# Interface edits in a minibinder for a cupin protein

A tryptophan in the C-terminal loop marked the binding site on the target, a quercetin dioxygenase-like cupin family protein. The site also included a histidine-rich loop and strands bearing valines and glutamates. All structures and binding effects described here were computed, and none was measured in a laboratory.

Target sequence: MDIVSDESTESTEAVPGVYLTRGPTGEKASIQRFYIEPGAEVPEHDHPHEQVGTVTSGTLTFVVDGEERAVHAGDTFAIPGGEPHAAVNEGDVPVEGFDVFAPPRPNPDWEE

Starting minibinder, 94 residues: SPRVRYRISIEVEKLPNGRARITVILTRKATGAQLVDIVAEADVADIDRAIEEIHEEARRRTLANVPEEDADQRPALIQFIGMLLRQQTYDALQ

Predicted complex (target, then binder):
Amino acid sequence: MDIVSDESTESTEAVPGVYLTRGPTGEKASIQRFYIEPGAEVPEHDHPHEQVGTVTSGTLTFVVDGEERAVHAGDTFAIPGGEPHAAVNEGDVPVEGFDVFAPPRPNPDWEE
Amino acid sequence: SPRVRYRISIEVEKLPNGRARITVILTRKATGAQLVDIVAEADVADIDRAIEEIHEEARRRTLANVPEEDADQRPALIQFIGMLLRQQTYDALQ
Repeated sequence: MDIVSDESTESTEAVPGVYLTRGPTGEKASIQRFYIEPGAEVPEHDHPHEQVGTVTSGTLTFVVDGEERAVHAGDTFAIPGGEPHAAVNEGDVPVEGFDVFAPPRPNPDWEE
Repeated sequence: SPRVRYRISIEVEKLPNGRARITVILTRKATGAQLVDIVAEADVADIDRAIEEIHEEARRRTLANVPEEDADQRPALIQFIGMLLRQQTYDALQ
């Protein structure tokens, strides 16, 4: 059993205003935390990993198949592997939450 | 119209003899134009250098081809291409 403290883990800025913090990596899944400033946008992309998650604060807007879909605090979501998606914080407060990937994404997000 | 104006697609294929093929595509959704279309082959043993070279080429093409009306998106697109390129390449070659 591994515990990763939020206070002990460095975040990485994936794009301006989008911060990702690595959590534990298991055999079959990994988890990361996201923090997204107002107005920040994750460009549309795809990956083979299935992505499930939750928003814990704020409202995150996904764009899937040309349609906006709001995920409010306390909601959960699932994105099939290979499905193109973008995300944006259209609100005026930070968005926080967690993504789980299966299979795991164990590599550092960006070059150290 | 949709908020999302661009799509980034990165594909990594393992090849025989310790090589890989990496494809990076940036598409403007309104027109379907591929503003970046890079296909590169590299030795897996030299993959870090290949990633850096591909990212720099993608940066140059993004700066040149993303139109001025979308200039505000250029930095984020370039940064995200780099992050996604590393993530998808290392995941595919692990």

Each step edited the running best, initially the starting design. Residues belong to the binder unless assigned to the target.

## Around the histidine-rich loop

Step 1 was K29N+D91A. Loop residue K29 had formed a salt bridge with target E44, while D91, on helix 2, hydrogen-bonded to target H49 and paired with target R105. With both edits in place, the binder was predicted to bind worse. N29 hydrogen-bonded to target E44, A91 only grazed target H49, and R7 lost its own bridge to target E44. Lost charge pairing was a plausible cause, though neither edit was isolated.

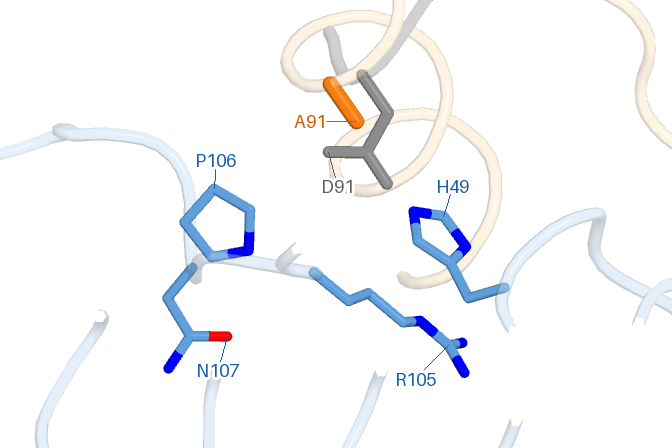
D91A is shown with the old side chain in gray, the new in orange, and target H49, R105, P106 and N107 in blue. Dashes in these pictures mark polar contacts in a single prediction; the discussion ignores those that don't recur across predictions.

Step 2, K29S+F80W, changed the same lysine and a helix 2 phenylalanine that lay against target V15, V42, P43 and H45. The pair left the modelled hold looser. W80 kept those neighbours, reached target A14 and hydrogen-bonded to target H45, whereas S29 scarcely met target E44. Either the missing salt bridge or the larger ring could have been responsible.

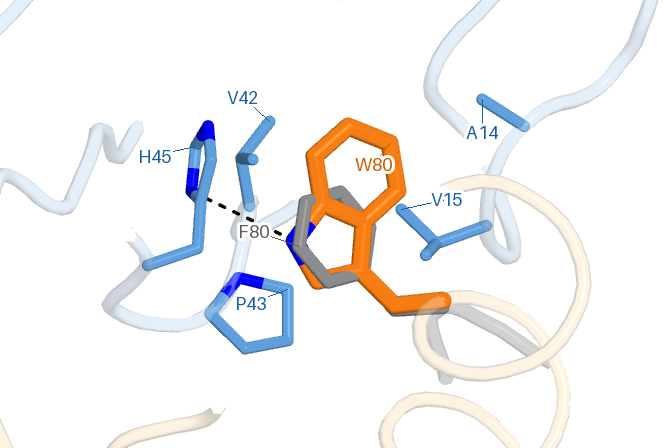
F80W is shown with target A14, V15, V42, P43 and H45.

## The rim and the nonpolar patches

Step 3 was D48N+Q73R. D48, on helix 1, had no stable partner, and Q73, on helix 2, only brushed target E41. The variant was predicted to be better able to bind and became the running best. N48 hydrogen-bonded to target W110 and R73 formed a salt bridge with target E41, although Q79 lost a bond to the backbone of target A14. Both edits made the binder more positive, which may have suited this acidic target.

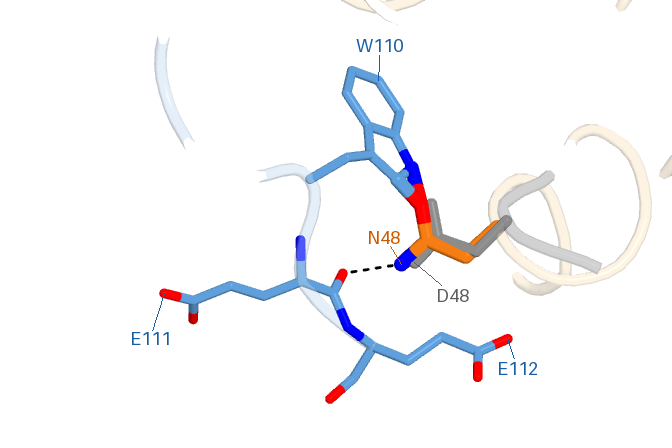
D48N is shown with target W110, E111 and E112.

Step 4, V4R, replaced a loop valine nestled among target E44, V63 and A86. With arginine there, predicted binding was far worse. R4 retained only target V63, and S1 lost its contacts with target V63 and E68. A long, charged side chain probably fitted this small patch poorly and disturbed the binder's N-terminus.

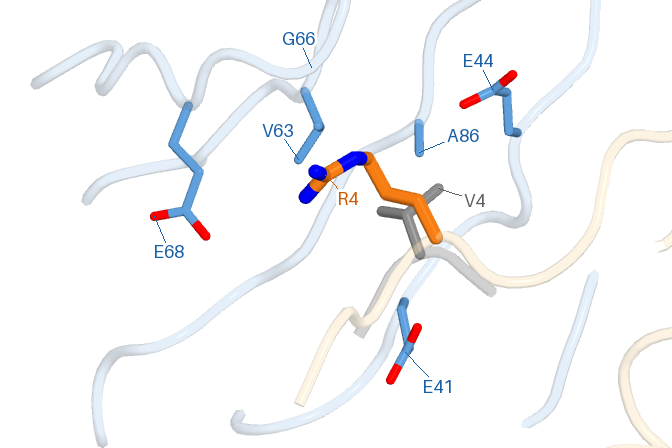
V4R is shown with target E41, E44, V63, G66, E68 and A86.

Step 5, I51M+F80T, altered a helix 1 residue with no lasting target contact and the ring spanning target V15, V42, P43 and H45. It left the computed hold far looser. M51 found no partner and T80 reached only target P43. A76 shifted from target V15 to target P16, and D91 lost its salt bridge. Threonine was probably too small to fill the ring's place, though the edits were not separated.

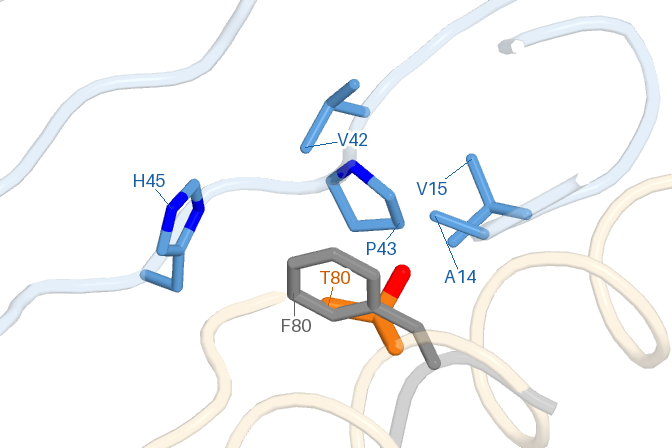
F80T is shown with target A14, V15, V42, P43 and H45.

## Binder strand 1 and helix 2

Step 6 introduced S9H on strand 1, where serine had skimmed target D46. The variant was expected to be better able to bind, and S9H was carried forward with D48N+Q73R. H9 rested against target D46 and hydrogen-bonded to it, suggesting that histidine spanned a gap too wide for serine.

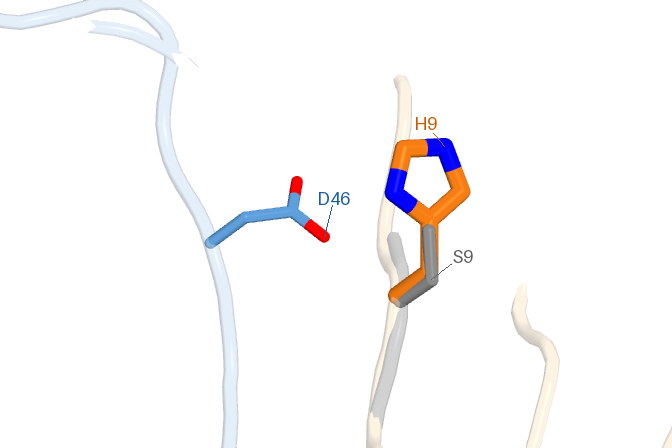
S9H is shown with target D46.

Step 7, Q79W, replaced a helix 2 glutamine that bonded to the backbone of target E13 and touched target A14 and V15. With this edit, the binder was predicted to bind far worse. W79 preserved those interactions and added packing against target E13 and P16, so the contacts did not explain the decline.

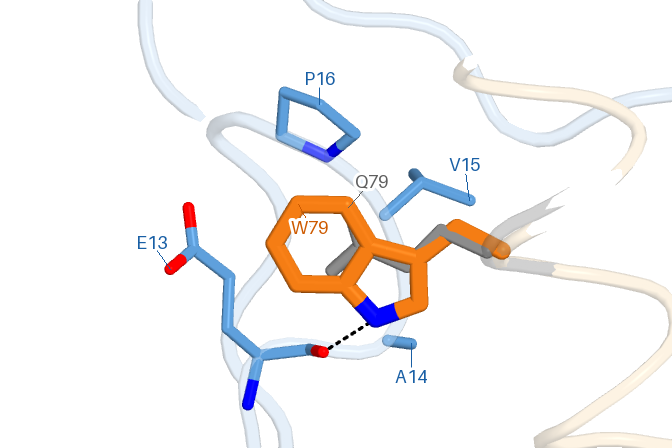
Q79W is shown with target E13, A14, V15 and P16.

## The binder's ends and loops

Step 8, D91S, removed the aspartate that lay against target H49 and paired with target R105. It left the predicted hold about as it was and was not retained. S91 hydrogen-bonded to target H49 and the backbone of target P104, perhaps offsetting the lost salt bridge.

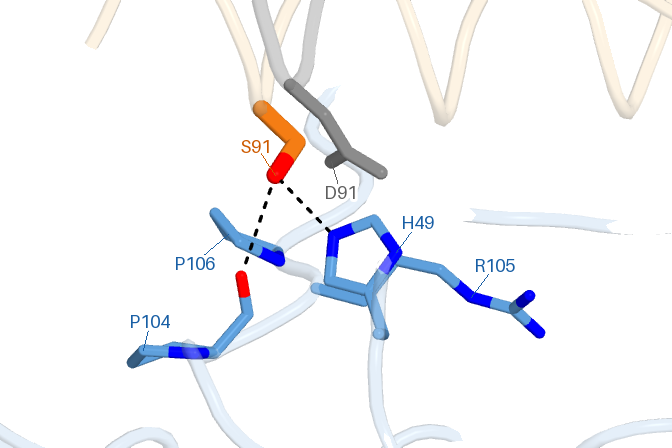
D91S is shown with target H49, P104, R105 and P106.

Step 9, E68A, changed a binder loop glutamate that made no persistent contact with the target. The variant was modelled as about equally able to bind and was set aside. A68 also lacked a partner, consistent with a position outside the interface.

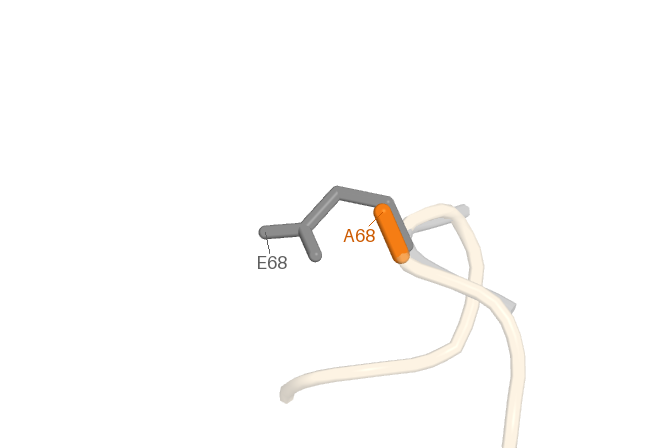
E68A is shown with no target residue near enough to draw.

Step 10, D91H, returned to the aspartate beside target H49 and R105. With histidine in place, expected binding was much the same, and D91 stayed. H91 leaned on target P48 and H49 and hydrogen-bonded to the latter, again suggesting that other contacts could replace the charge pair.

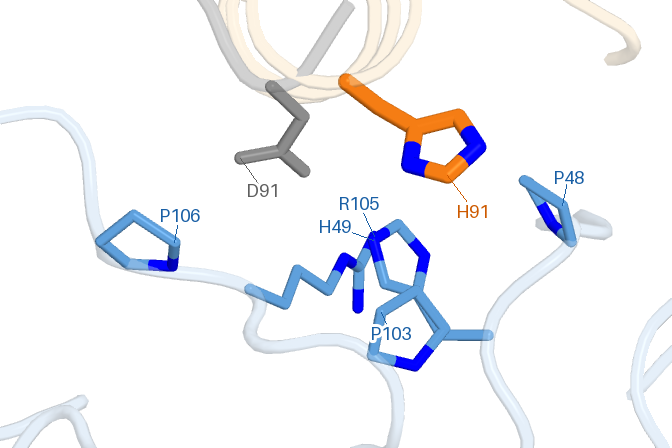
D91H is shown with target P48, H49, P103, R105 and P106.

Step 11, S1N, replaced the N-terminal serine, which touched target V63 and shared a backbone hydrogen bond with target G66. It left the computed hold essentially unchanged and was not kept. N1 lay against both residues without that bond, apparently an even exchange.

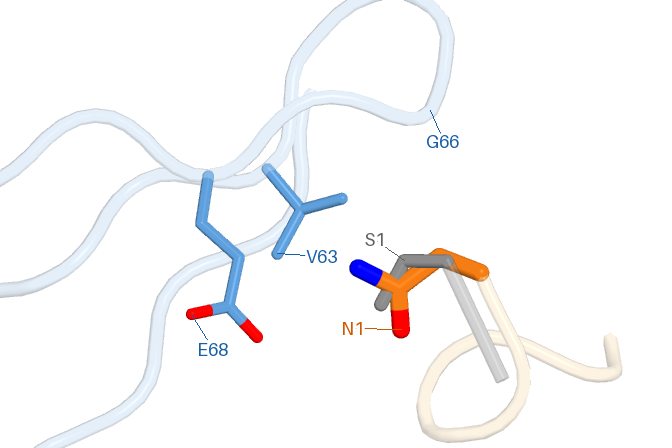
S1N is shown with target V63, G66 and E68.

## Beside the target's charged residues

Step 12 was L35V+Q87W. L35, on strand 3, had no regular target contact, while Q87, on helix 2, touched and hydrogen-bonded to target R105. The variant was predicted to be about as able to bind, and neither edit was retained. V35 remained uninvolved, W87 met target R105 without a hydrogen bond, and D91 lost its salt bridge.

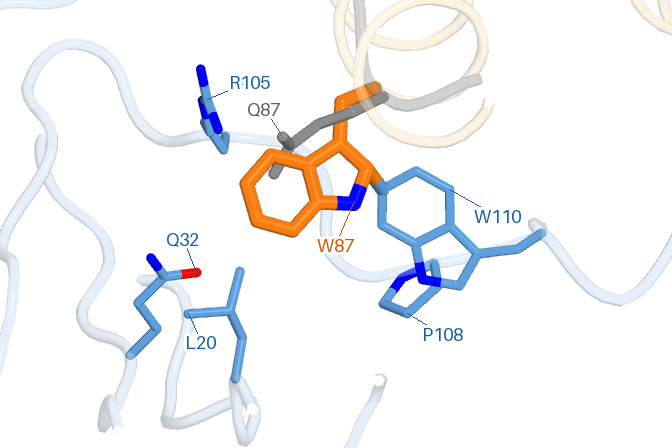
Q87W is shown with target L20, Q32, R105, P108 and W110.

Step 13 applied Q87W alone to that partner of target R105. With this single edit, modelled binding was again similar, and Q87 stayed. W87 lay against the arginine, while the bridges from D91 to target R105 and from R3 to target E90 disappeared. Packing by the broad ring may have balanced the polar losses.

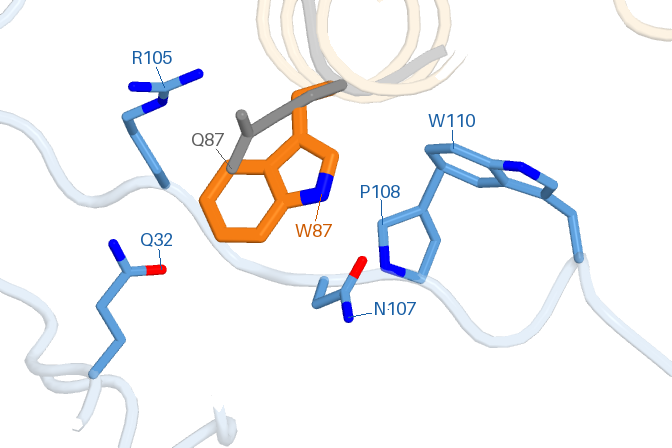
Q87W is shown with target Q32, R105, N107, P108 and W110.

Step 14, K29L+R73N, replaced the basic residues paired with target E44 and E41, respectively. It left the predicted hold looser than that of the running best. L29 hardly reached target E44, and N73 had no stable partner. This supported a role for positive charge opposite these glutamates, without showing which bridge mattered more.

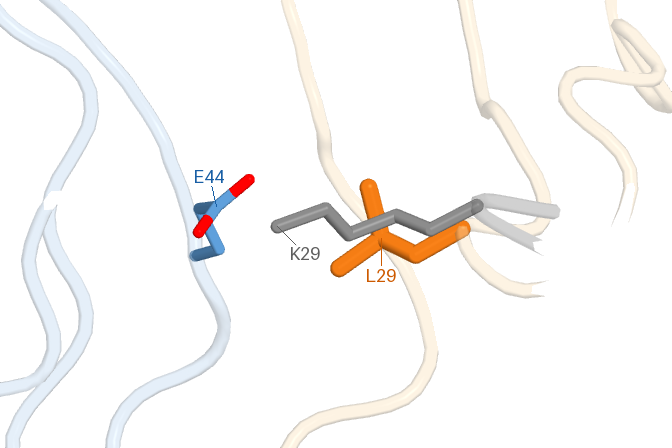
K29L is shown with target E44.

## Along the target's strands

Step 15, V4I, revisited the valine seated against target E44, V63 and A86. The variant was expected to be about as able to bind, so V4 remained. I4 kept these neighbours and added target E41. Unlike arginine, isoleucine preserved the branched, nonpolar character that this patch seemed to prefer.

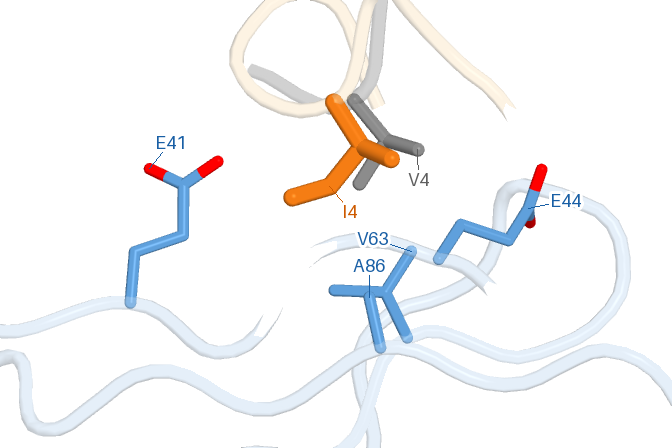
V4I is shown with target E41, E44, V63 and A86.

Step 16, M83Y, changed a helix 2 methionine touching target A14 and W110. With tyrosine in place, the binder was predicted to bind better, and the edit was kept. Y83 left target W110 and settled against target T12, A14 and L20. Nearby, Q87 gained hydrogen bonds to target R22 and the backbone of target P106, along with contact with target P108. The rigid ring may have covered the strand surface more fully and helped position its neighbour.

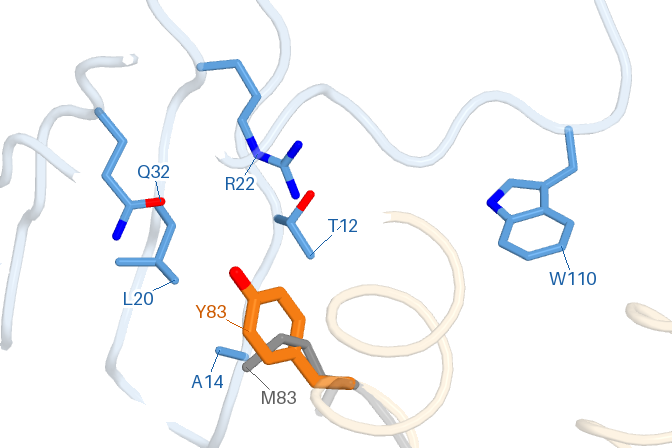
M83Y is shown with target T12, A14, L20, R22, Q32 and W110.

## The interface as a whole

The best design in the series carried S9H+D48N+Q73R+M83Y. It was predicted to bind far better than the starting design, and its interface was modelled with confidence.

Final sequence: SPRVRYRIHIEVEKLPNGRARITVILTRKATGAQLVDIVAEADVADINRAIEEIHEEARRRTLANVPEEDADRRPALIQFIGYLLRQQTYDALQ

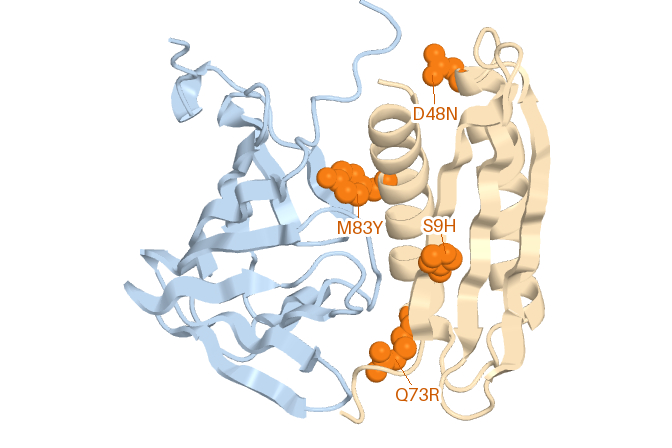
The final complex is shown with the target in pale blue, the binder in pale orange, and side chains that differ from the start as orange spheres.

The predictions favored aromatic side chains at the centre of the binder's interface, with F80 over target V15, V42, P43 and H45, and Y83 against target T12, A14 and L20. Around them, they favored partners for the target's acids: R7 and K29 at target E44, R73 at target E41, and H9 at target D46. N48 lay against target W110, although its benefit was never separated from that of R73. A backbone hydrogen bond also tied I8 to target E44.

Position 4 suited a compact hydrophobic residue such as valine or isoleucine. Position 87 accepted glutamine or tryptophan, and position 91 aspartate, serine or histidine, at least before Y83 was introduced. The predictions argued most directly against arginine at 4 and tryptophan at 79. On the evidence of paired edits only, they also discouraged replacing F80 with threonine or tryptophan, or removing the positive charges facing target E41 and E44.